Designing a nanobody against a fission yeast WLM metalloprotease

The target, from the ubiquitin and WLM domain-containing metalloprotease SPCC1442.07c of Schizosaccharomyces pombe: GSIYTFNELVVLDYPHKDRALRYLERLRDDTGIKKIMDSHRWTVPLLSEMDPAEHTRHDSKTLGLNHNQGAHIELRLRTDRYDGFRDYKTVKSTLIHQLTHNVHGEHDSSFWELFRQLTKEADAADLL

The starting nanobody: EVQLVESGGGLVQAGGSLRLSCVASGITSEARSLAWYRQPPGNERDWVATIFASVSVYADSVKGRFTVSRDNAKNTLYLQMNSLEPEDTATYYCWDYRYEIWGQGTLVTVSS

The two are predicted to dock like this:
Amino acid sequence: GSIYTFNELVVLDYPHKDRALRYLERLRDDTGIKKIMDSHRWTVPLLSEMDPAEHTRHDSKTLGLNHNQGAHIELRLRTDRYDGFRDYKTVKSTLIHQLTHNVHGEHDSSFWELFRQLTKEADAADLL
Amino acid sequence: EVQLVESGGGLVQAGGSLRLSCVASGITSEARSLAWYRQPPGNERDWVATIFASVSVYADSVKGRFTVSRDNAKNTLYLQMNSLEPEDTATYYCWDYRYEIWGQGTLVTVSS
Repeated sequence: GSIYTFNELVVLDYPHKDRALRYLERLRDDTGIKKIMDSHRWTVPLLSEMDPAEHTRHDSKTLGLNHNQGAHIELRLRTDRYDGFRDYKTVKSTLIHQLTHNVHGEHDSSFWELFRQLTKEADAADLL
Repeated sequence: EVQLVESGGGLVQAGGSLRLSCVASGITSEARSLAWYRQPPGNERDWVATIFASVSVYADSVKGRFTVSRDNAKNTLYLQMNSLEPEDTATYYCWDYRYEIWGQGTLVTVSS
């Protein structure tokens, strides 16, 4: 398979962790995501879920993080610590947002231009 | 309020080993992403390793030689460095992705 992918998928030890893992696998194997990873030659060593408990203390609106230009990307998959999961389209869009941070750290015009481009690339791959 | 303090640096001969520590004041958990970076003299900071939960990922230049670990009871991040080479000479920093803070660094010098 392609080296432009997510190497390790890690979930936390909450109920339904098998579903959380399948969620990350679905994102890794998503045709649109695979296309943009290949086209931009991105390898992400670690893709993980974000701790749902974290938003109760500090930042309830943070849906994802990109550490060191893609060395580790975190995604908020859950709405709670039990069985609530966020909508796939929202999480996929968040992943594209985090991948944009591989190139642009700030949310300036260059960031949003690349984000729109990546979204279009992913959508186009889904239609083929 | 949150501080990171690195220690354990020093002078070591090529082929030697050294263990660095980073003590974090504040709450540390397995869900918190922590990393080691290094800055060689006159150069920019380079990522070395990241730990999240029980999974660690490494830069290619250190893979197989360095091991990151943590002890949540002691709020401490470790970097075990083996088979050291002169190119590993740098100031080593720990980084907390959540609070976006650096420690003050600890100098490692590897001589031939």

The site spans target strands carrying Glu8, Val10, Leu46, Ser48, His67, Ala71, His72 and Glu74, and loops carrying Leu12, Asp13, Tyr14, Pro45, Asp51, Glu54 and Asn68. Numbering is sequential along each chain and follows no antibody scheme.

All structures and effects on binding here are a model's predictions, plausible but unmeasured. Each trial makes substitutions in the incumbent, the best nanobody so far, and is judged against it.

1. Phenylalanine 52 to asparagine changes a CDR2 residue that rests against the target's Val10, Leu12, Ser48 and His72. The substitution is predicted to weaken binding and is dropped. The model cannot place the variant reliably, probably because a small polar amide cannot cover the partly hydrophobic surface under the ring.

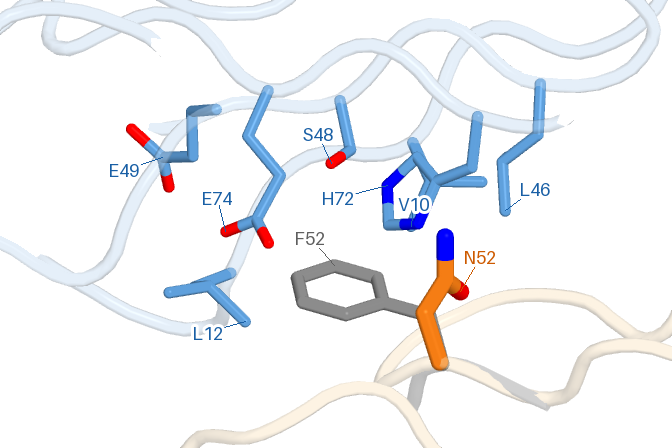
Phenylalanine 52 (gray) to asparagine (orange), overlaid on the earlier pose, with target residues including Val10, Leu12, Ser48 and His72 in blue. Throughout, dashed lines are the polar contacts of just the one model drawn; the discussion ignores those that don't recur across predictions.

2. Phenylalanine 52 to glutamine comes with tyrosine 99 to histidine. Phe52 covers the patch around target Val10, while Tyr99, in CDR3, has no consistent partner. The pair is a predicted loss. No dependable binding arrangement emerges; removal of the Phe52 ring is the likelier cause, though the two effects cannot be separated.

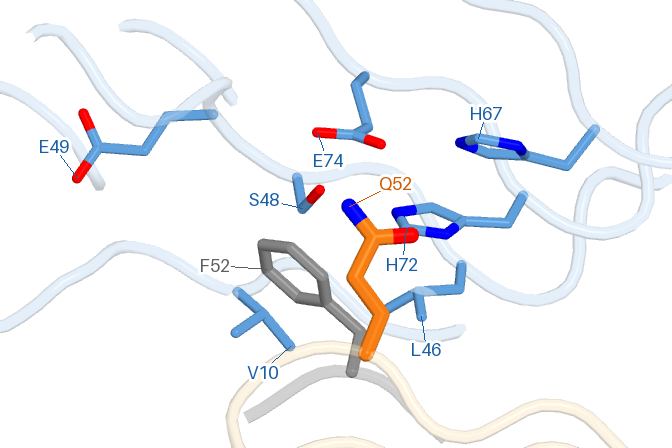
Phenylalanine 52 to glutamine, overlaid on the earlier pose near target Val10, Ser48 and His72.

3. Phenylalanine 52 to threonine replaces the same ring, and tyrosine 97 to tryptophan alters a CDR3 residue lying against target His67. By the model, this variant is less likely to bind. Its placement is uncertain too. Trp97 may contribute, but every variant with a smaller, polar residue at 52 has fared similarly.

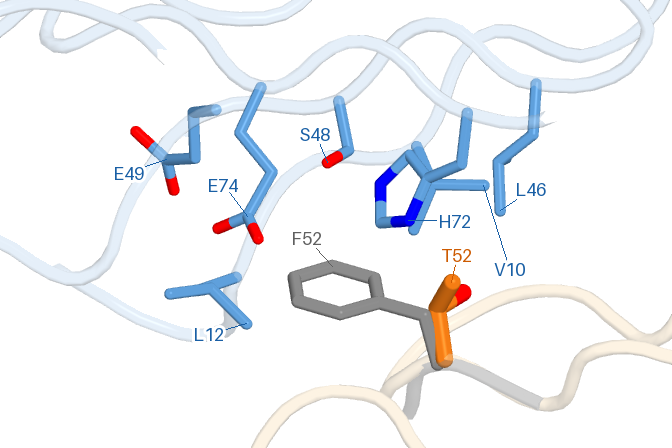
Phenylalanine 52 to threonine, overlaid on the earlier pose near target Val10, Leu12 and His72.

4. Valine 55 to histidine changes a CDR2 side chain that touches target Val10. The result is a predicted loss, so valine stays. With no trustworthy pose to inspect, one can only suggest that a larger, more polar ring suits this hydrophobic contact poorly.

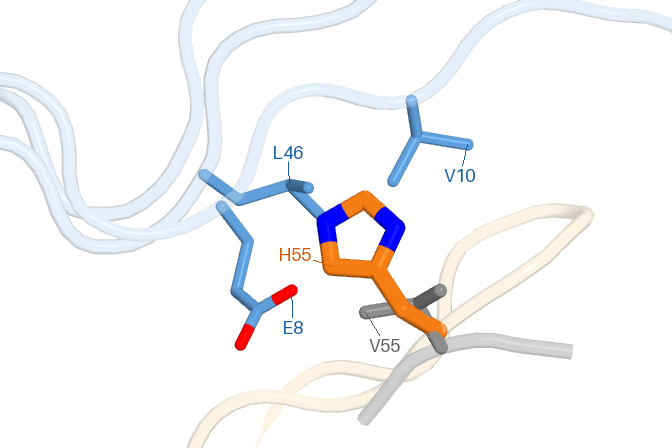
Valine 55 to histidine, overlaid on the earlier pose beside target Glu8, Val10 and Leu46.

5. Isoleucine 27 to leucine swaps isomers at a CDR1 position with no lasting target contact. Predicted binding is about unchanged, and the incumbent stands. Leu27 also stays off the target. Elsewhere, the nanobody's framework Tyr37 stops leaning on target Asn68, at no evident cost.

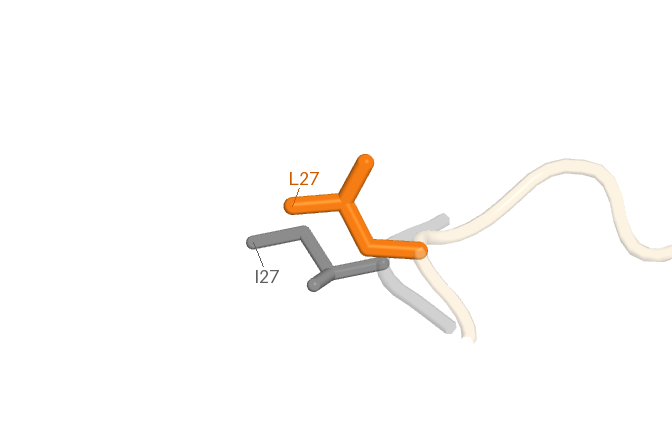
Isoleucine 27 to leucine, with the old binder overlaid on the new pose and no target residue near enough to draw.

6. Valine 55 to leucine lengthens the side chain next to target Val10 while keeping it hydrophobic. This is predicted to weaken binding and is not kept. Again the model finds no convincing pose. Since histidine and leucine both lose, the position may need valine's compact, beta-branched shape as well as its hydrophobicity.

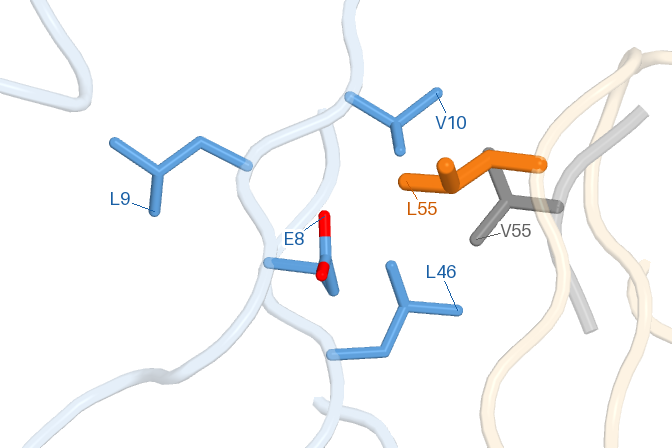
Valine 55 to leucine, with target Glu8, Val10 and Leu46.

7. Alanine 31 to lysine extends a CDR1 residue whose methyl group meets target Leu12 and Asp51. It is a predicted gain, and the variant becomes the incumbent. Lys31 keeps both partners, and also lies against target Tyr14 and hydrogen bonds to it. The longer reach probably helps, and a positive charge may suit the acidic surroundings.

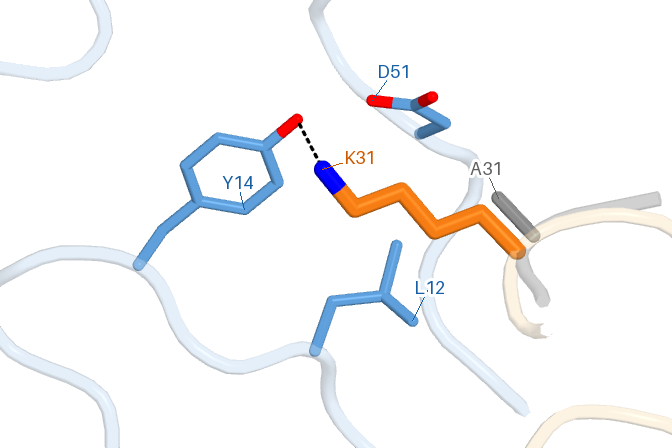
Alanine 31 to lysine, with target Leu12, Tyr14 and Asp51.

8. Valine 57 to isoleucine adds a carbon to a CDR2 residue seated on target Pro45 and Leu46. The model finds binding about equally likely, so valine remains. Ile57 keeps Pro45 but trades Leu46 for Ala71, apparently an even exchange of hydrophobic contacts.

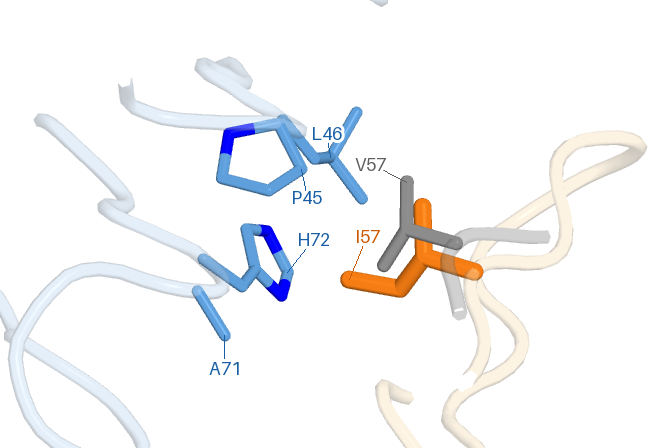
Valine 57 to isoleucine, with target Pro45, Leu46 and Ala71.

9. Tyrosine 97 to aspartate replaces the ring against target His67 with a short acid. The predicted gain is large, and Asp97 is carried forward. It still touches His67 and now hydrogen bonds to it. The nanobody's Ser33 also settles against His67, and its Tyr37 and Thr50 hydrogen bond to target Asn68, although Lys31 loses its packing against Tyr14. A carboxylate is a good partner for histidine, and its small size may let neighbouring residues approach more closely.

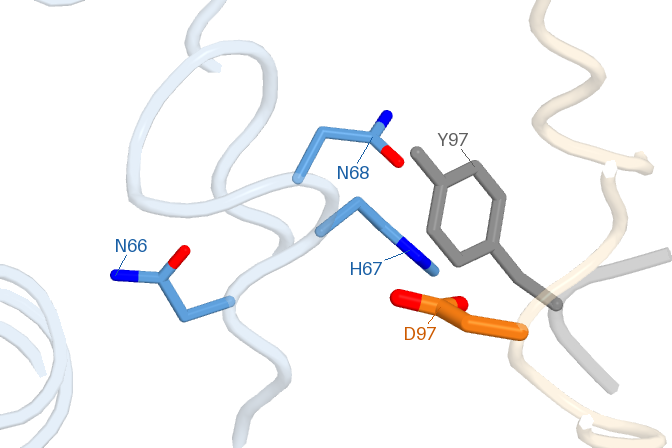
Tyrosine 97 to aspartate, with target Asn66, His67 and Asn68.

10. Lysine 31 to tyrosine is combined with alanine 53 to phenylalanine. Lys31 hydrogen bonds to target Tyr14 and touches Asp51, while Ala53, in CDR2, only grazes target Val10. Together they are predicted to weaken binding, and the incumbent stays. Tyr31 lies across target Leu12, Tyr14 and Asp51 and hydrogen bonds to the Asp13 backbone; Phe53 meets Val10 and Leu12. These added contacts do not explain the loss, and this trial alone cannot assign it.

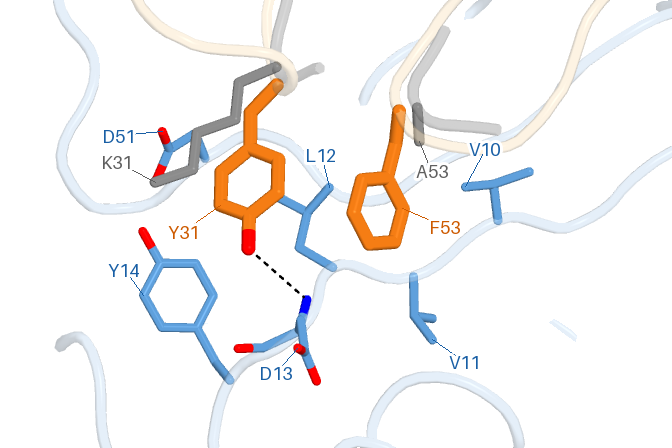
Lysine 31 to tyrosine and alanine 53 to phenylalanine, with target Val10, Leu12, Asp13, Tyr14 and Asp51.

11. Arginine 98 to asparagine alters a CDR3 residue that lies along target Glu54 and forms salt bridges with Glu54 and Glu74. By the model, the variant is far less likely to bind. Asn98 manages only a hydrogen bond to Glu54. Spanning the two acids presumably takes arginine's length and positive charge.

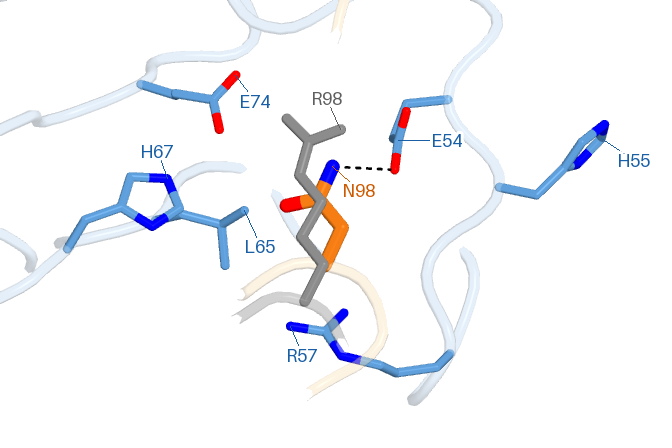
Arginine 98 to asparagine, with target Glu54, Leu65 and Glu74.

12. Valine 57 to tryptophan puts a double ring where valine meets target Pro45 and Leu46. A large predicted loss follows, and the nanobody no longer has a well-defined placement. Given that isoleucine is tolerated, there seems to be room for an extra carbon but not for an indole.

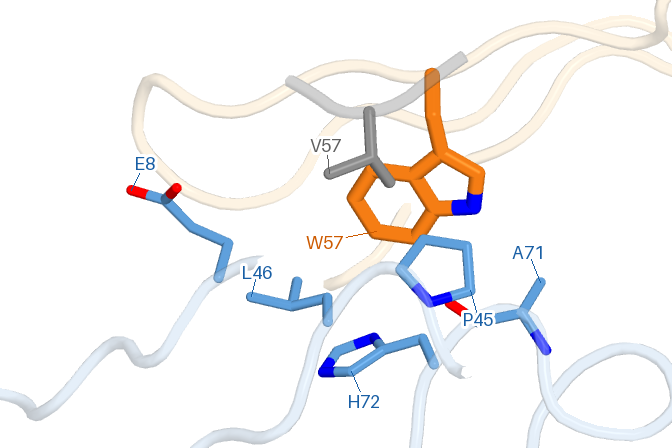
Valine 57 to tryptophan, with target Glu8, Pro45, Leu46 and Ala71.

13. Alanine 53 to phenylalanine now appears alone, replacing the methyl that brushes target Val10. It is predicted to weaken binding greatly. Phe53 touches target Leu12, and the nanobody's Asp97 gains a hydrogen bond to the backbone of target Asn68, so the contacts offer no explanation; the ring may crowd the fit. Trial 10 loses less from the same incumbent, which suggests that Tyr31 partly compensates there.

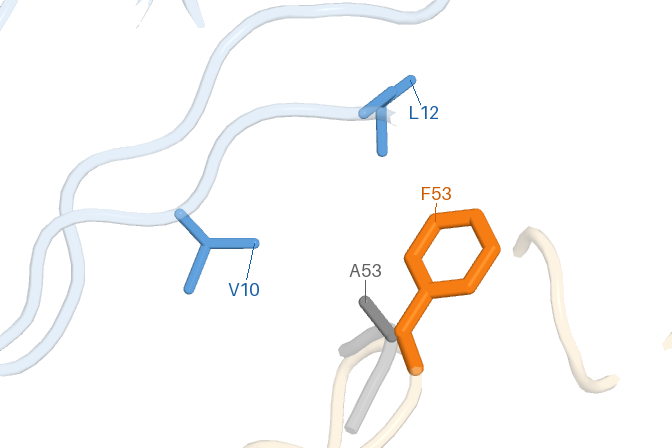
Alanine 53 to phenylalanine, with target Val10 and Leu12.

14. Threonine 50 to aspartate puts a charge on a CDR2 residue that hydrogen bonds to target Asn68. The predicted loss is large, and threonine stays. Asp50 bonds to target His72 instead, while the nanobody's Tyr37 lets go of Asn68 and Phe52 loses a contact with Leu46. New contacts, from Val55 to target Leu46 and from Asp97 to target Lys61, including a salt bridge, do not compensate. Burying a charge and disturbing the bonds around Asn68 are plausible costs.

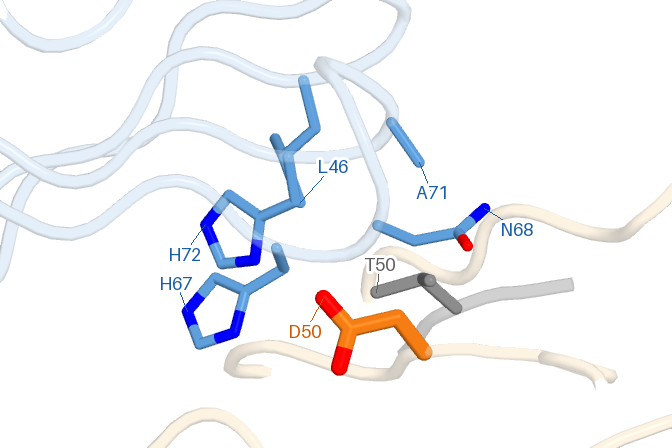
Threonine 50 to aspartate, with target Leu46, Asn68 and His72.

15. Lysine 31 to tyrosine is paired with tryptophan 95 to asparagine. Lys31 engages target Tyr14 and Asp51, and Trp95, in CDR3, only just reaches target Asn68. The pair is predicted to strengthen binding, and both enter the incumbent. Tyr31 covers target Leu12, Tyr14 and Asp51 and hydrogen bonds to the Asp13 backbone. Asn95 has no regular partner, and Thr50 loses its bond to target Asn68, so that bond seems dispensable. Trials 10 and 13 point toward a benefit from tyrosine's ring and hydroxyl, but Asn95 may share the credit.

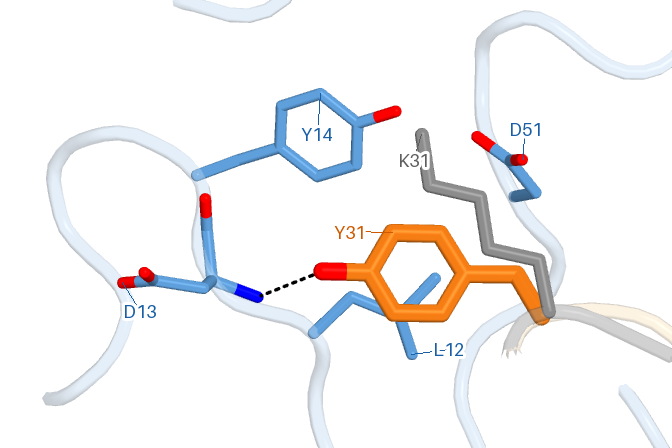
Lysine 31 to tyrosine, with target Leu12, Asp13, Tyr14 and Asp51.

16. Glutamate 30 to asparagine neutralizes a CDR1 residue that makes no persistent contact with the target. The variant is more likely to bind, by the model, and becomes the incumbent. Asn30 makes none either, so direct contacts do not account for the gain. Removing a negative charge may ease repulsion from this acidic site, or the loop may sit more favorably.

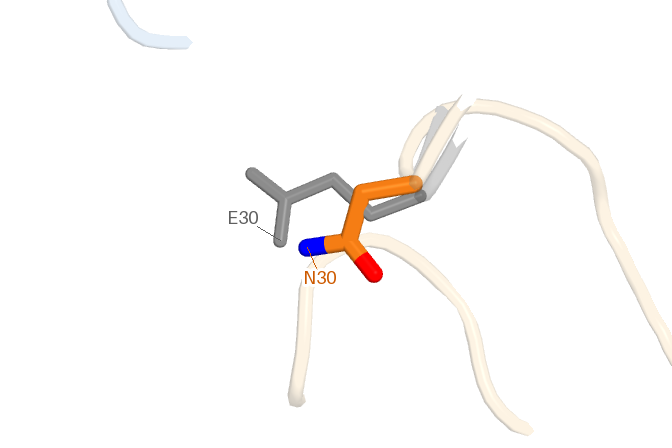
Glutamate 30 to asparagine, with no target residue near enough to draw.

17. Serine 33 to aspartate changes a CDR1 residue that touches target His67 and hydrogen bonds to His72. This brings a large predicted loss, and serine stays. Asp33 contacts both histidines and keeps the hydrogen bond, but Tyr31 parts from target Asp51 and Arg98 loses its salt bridge to target Glu54. An added acid near target Glu74 may be repelled and unsettle its neighbours.

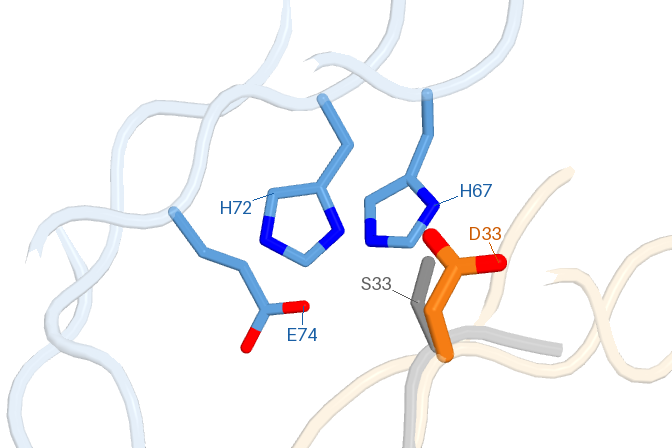
Serine 33 to aspartate, with target His67, His72 and Glu74.

18. Tyrosine 31 to tryptophan accompanies aspartate 97 to histidine. Tyr31 engages target Leu12, Asp13, Tyr14 and Asp51, and Asp97 hydrogen bonds to target His67. The pair is predicted to weaken binding sharply. The nanobody shifts: Trp31 holds no stable contact, and His97 touches His67 without the hydrogen bond. Ser33 leaves His67 and Arg98 loses its bridge to target Glu74, although Arg32 gains one to target Asp51. Either larger side chain could be displacing the binder.

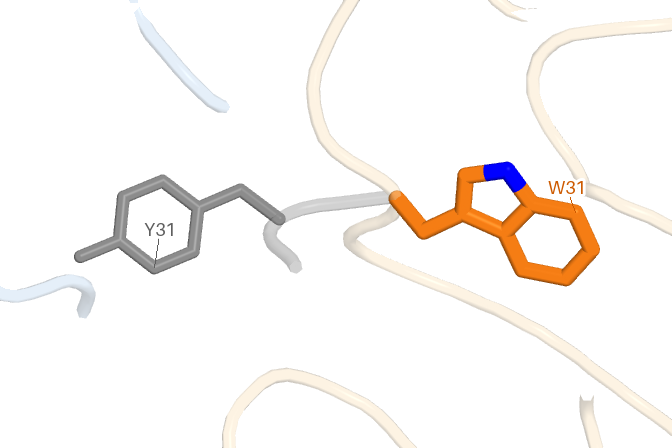
Tyrosine 31 to tryptophan, with the old binder overlaid on the new pose and no target residue near enough to draw.

19. Tyrosine 31 to aspartate comes with serine 33 to threonine. Tyr31 sits among target Leu12, Tyr14 and Asp51, and Ser33 meets target His67 and His72. The model makes binding far less likely, and the incumbent stands. No reliable pose is found. Asp31 would give up the ring and bring an acid near Asp51, while threonine's methyl might crowd the histidines; the trial cannot distinguish these causes.

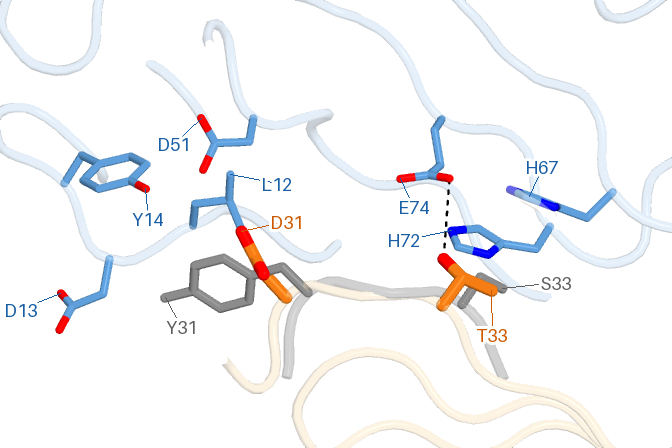
Tyrosine 31 to aspartate and serine 33 to threonine, with target Leu12, Tyr14, Asp51, His67 and His72.

The best design is the incumbent from trial 16, which is far more likely to bind than the starting nanobody, by the model. It carries glutamate 30 to asparagine, alanine 31 to tyrosine, tryptophan 95 to asparagine and tyrosine 97 to aspartate.

Its sequence is: EVQLVESGGGLVQAGGSLRLSCVASGITSNYRSLAWYRQPPGNERDWVATIFASVSVYADSVKGRFTVSRDNAKNTLYLQMNSLEPEDTATYYCNDDRYEIWGQGTLVTVSS

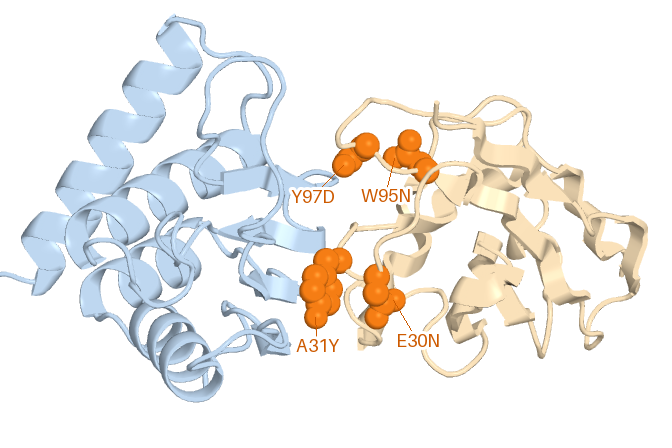
The final complex, with the target pale blue, the binder pale orange and side chains that differ from the start as orange spheres.

Against this target, the predictions favor a closely fitted hydrophobic CDR2. Phe52 supplies a ring over target Val10, Leu12, Ser48 and His72. Compact, beta-branched residues suit position 55, beside target Glu8 and Val10, and position 57, beside Glu8, Pro45 and Leu46. Framework Tyr37 and Trp47 both meet target Asn68, though neither is tested by substitution.

On the polar part of the site, the predictions favor a short acid at 97 to hydrogen bond with target His67, a small neutral serine at 33 against His67 and His72, and a long, positive arginine at 98 to bridge Glu54 and Glu74. Position 31 does best with a side chain that reaches the target's Leu12 to Tyr14 loop and hydrogen bonds there, as lysine and tyrosine do. Asparagine is preferred to glutamate at 30, even without direct contact.

The model disfavors smaller polar residues at 52, anything tried that is larger than valine at 55, bulky rings at 53 or 57, and a short neutral residue at 98. It also disfavors aspartate at 33 or 50, although each can hydrogen bond to target His72. On this acidic surface, a new contact appears to help only when the rest of the interface can accommodate it.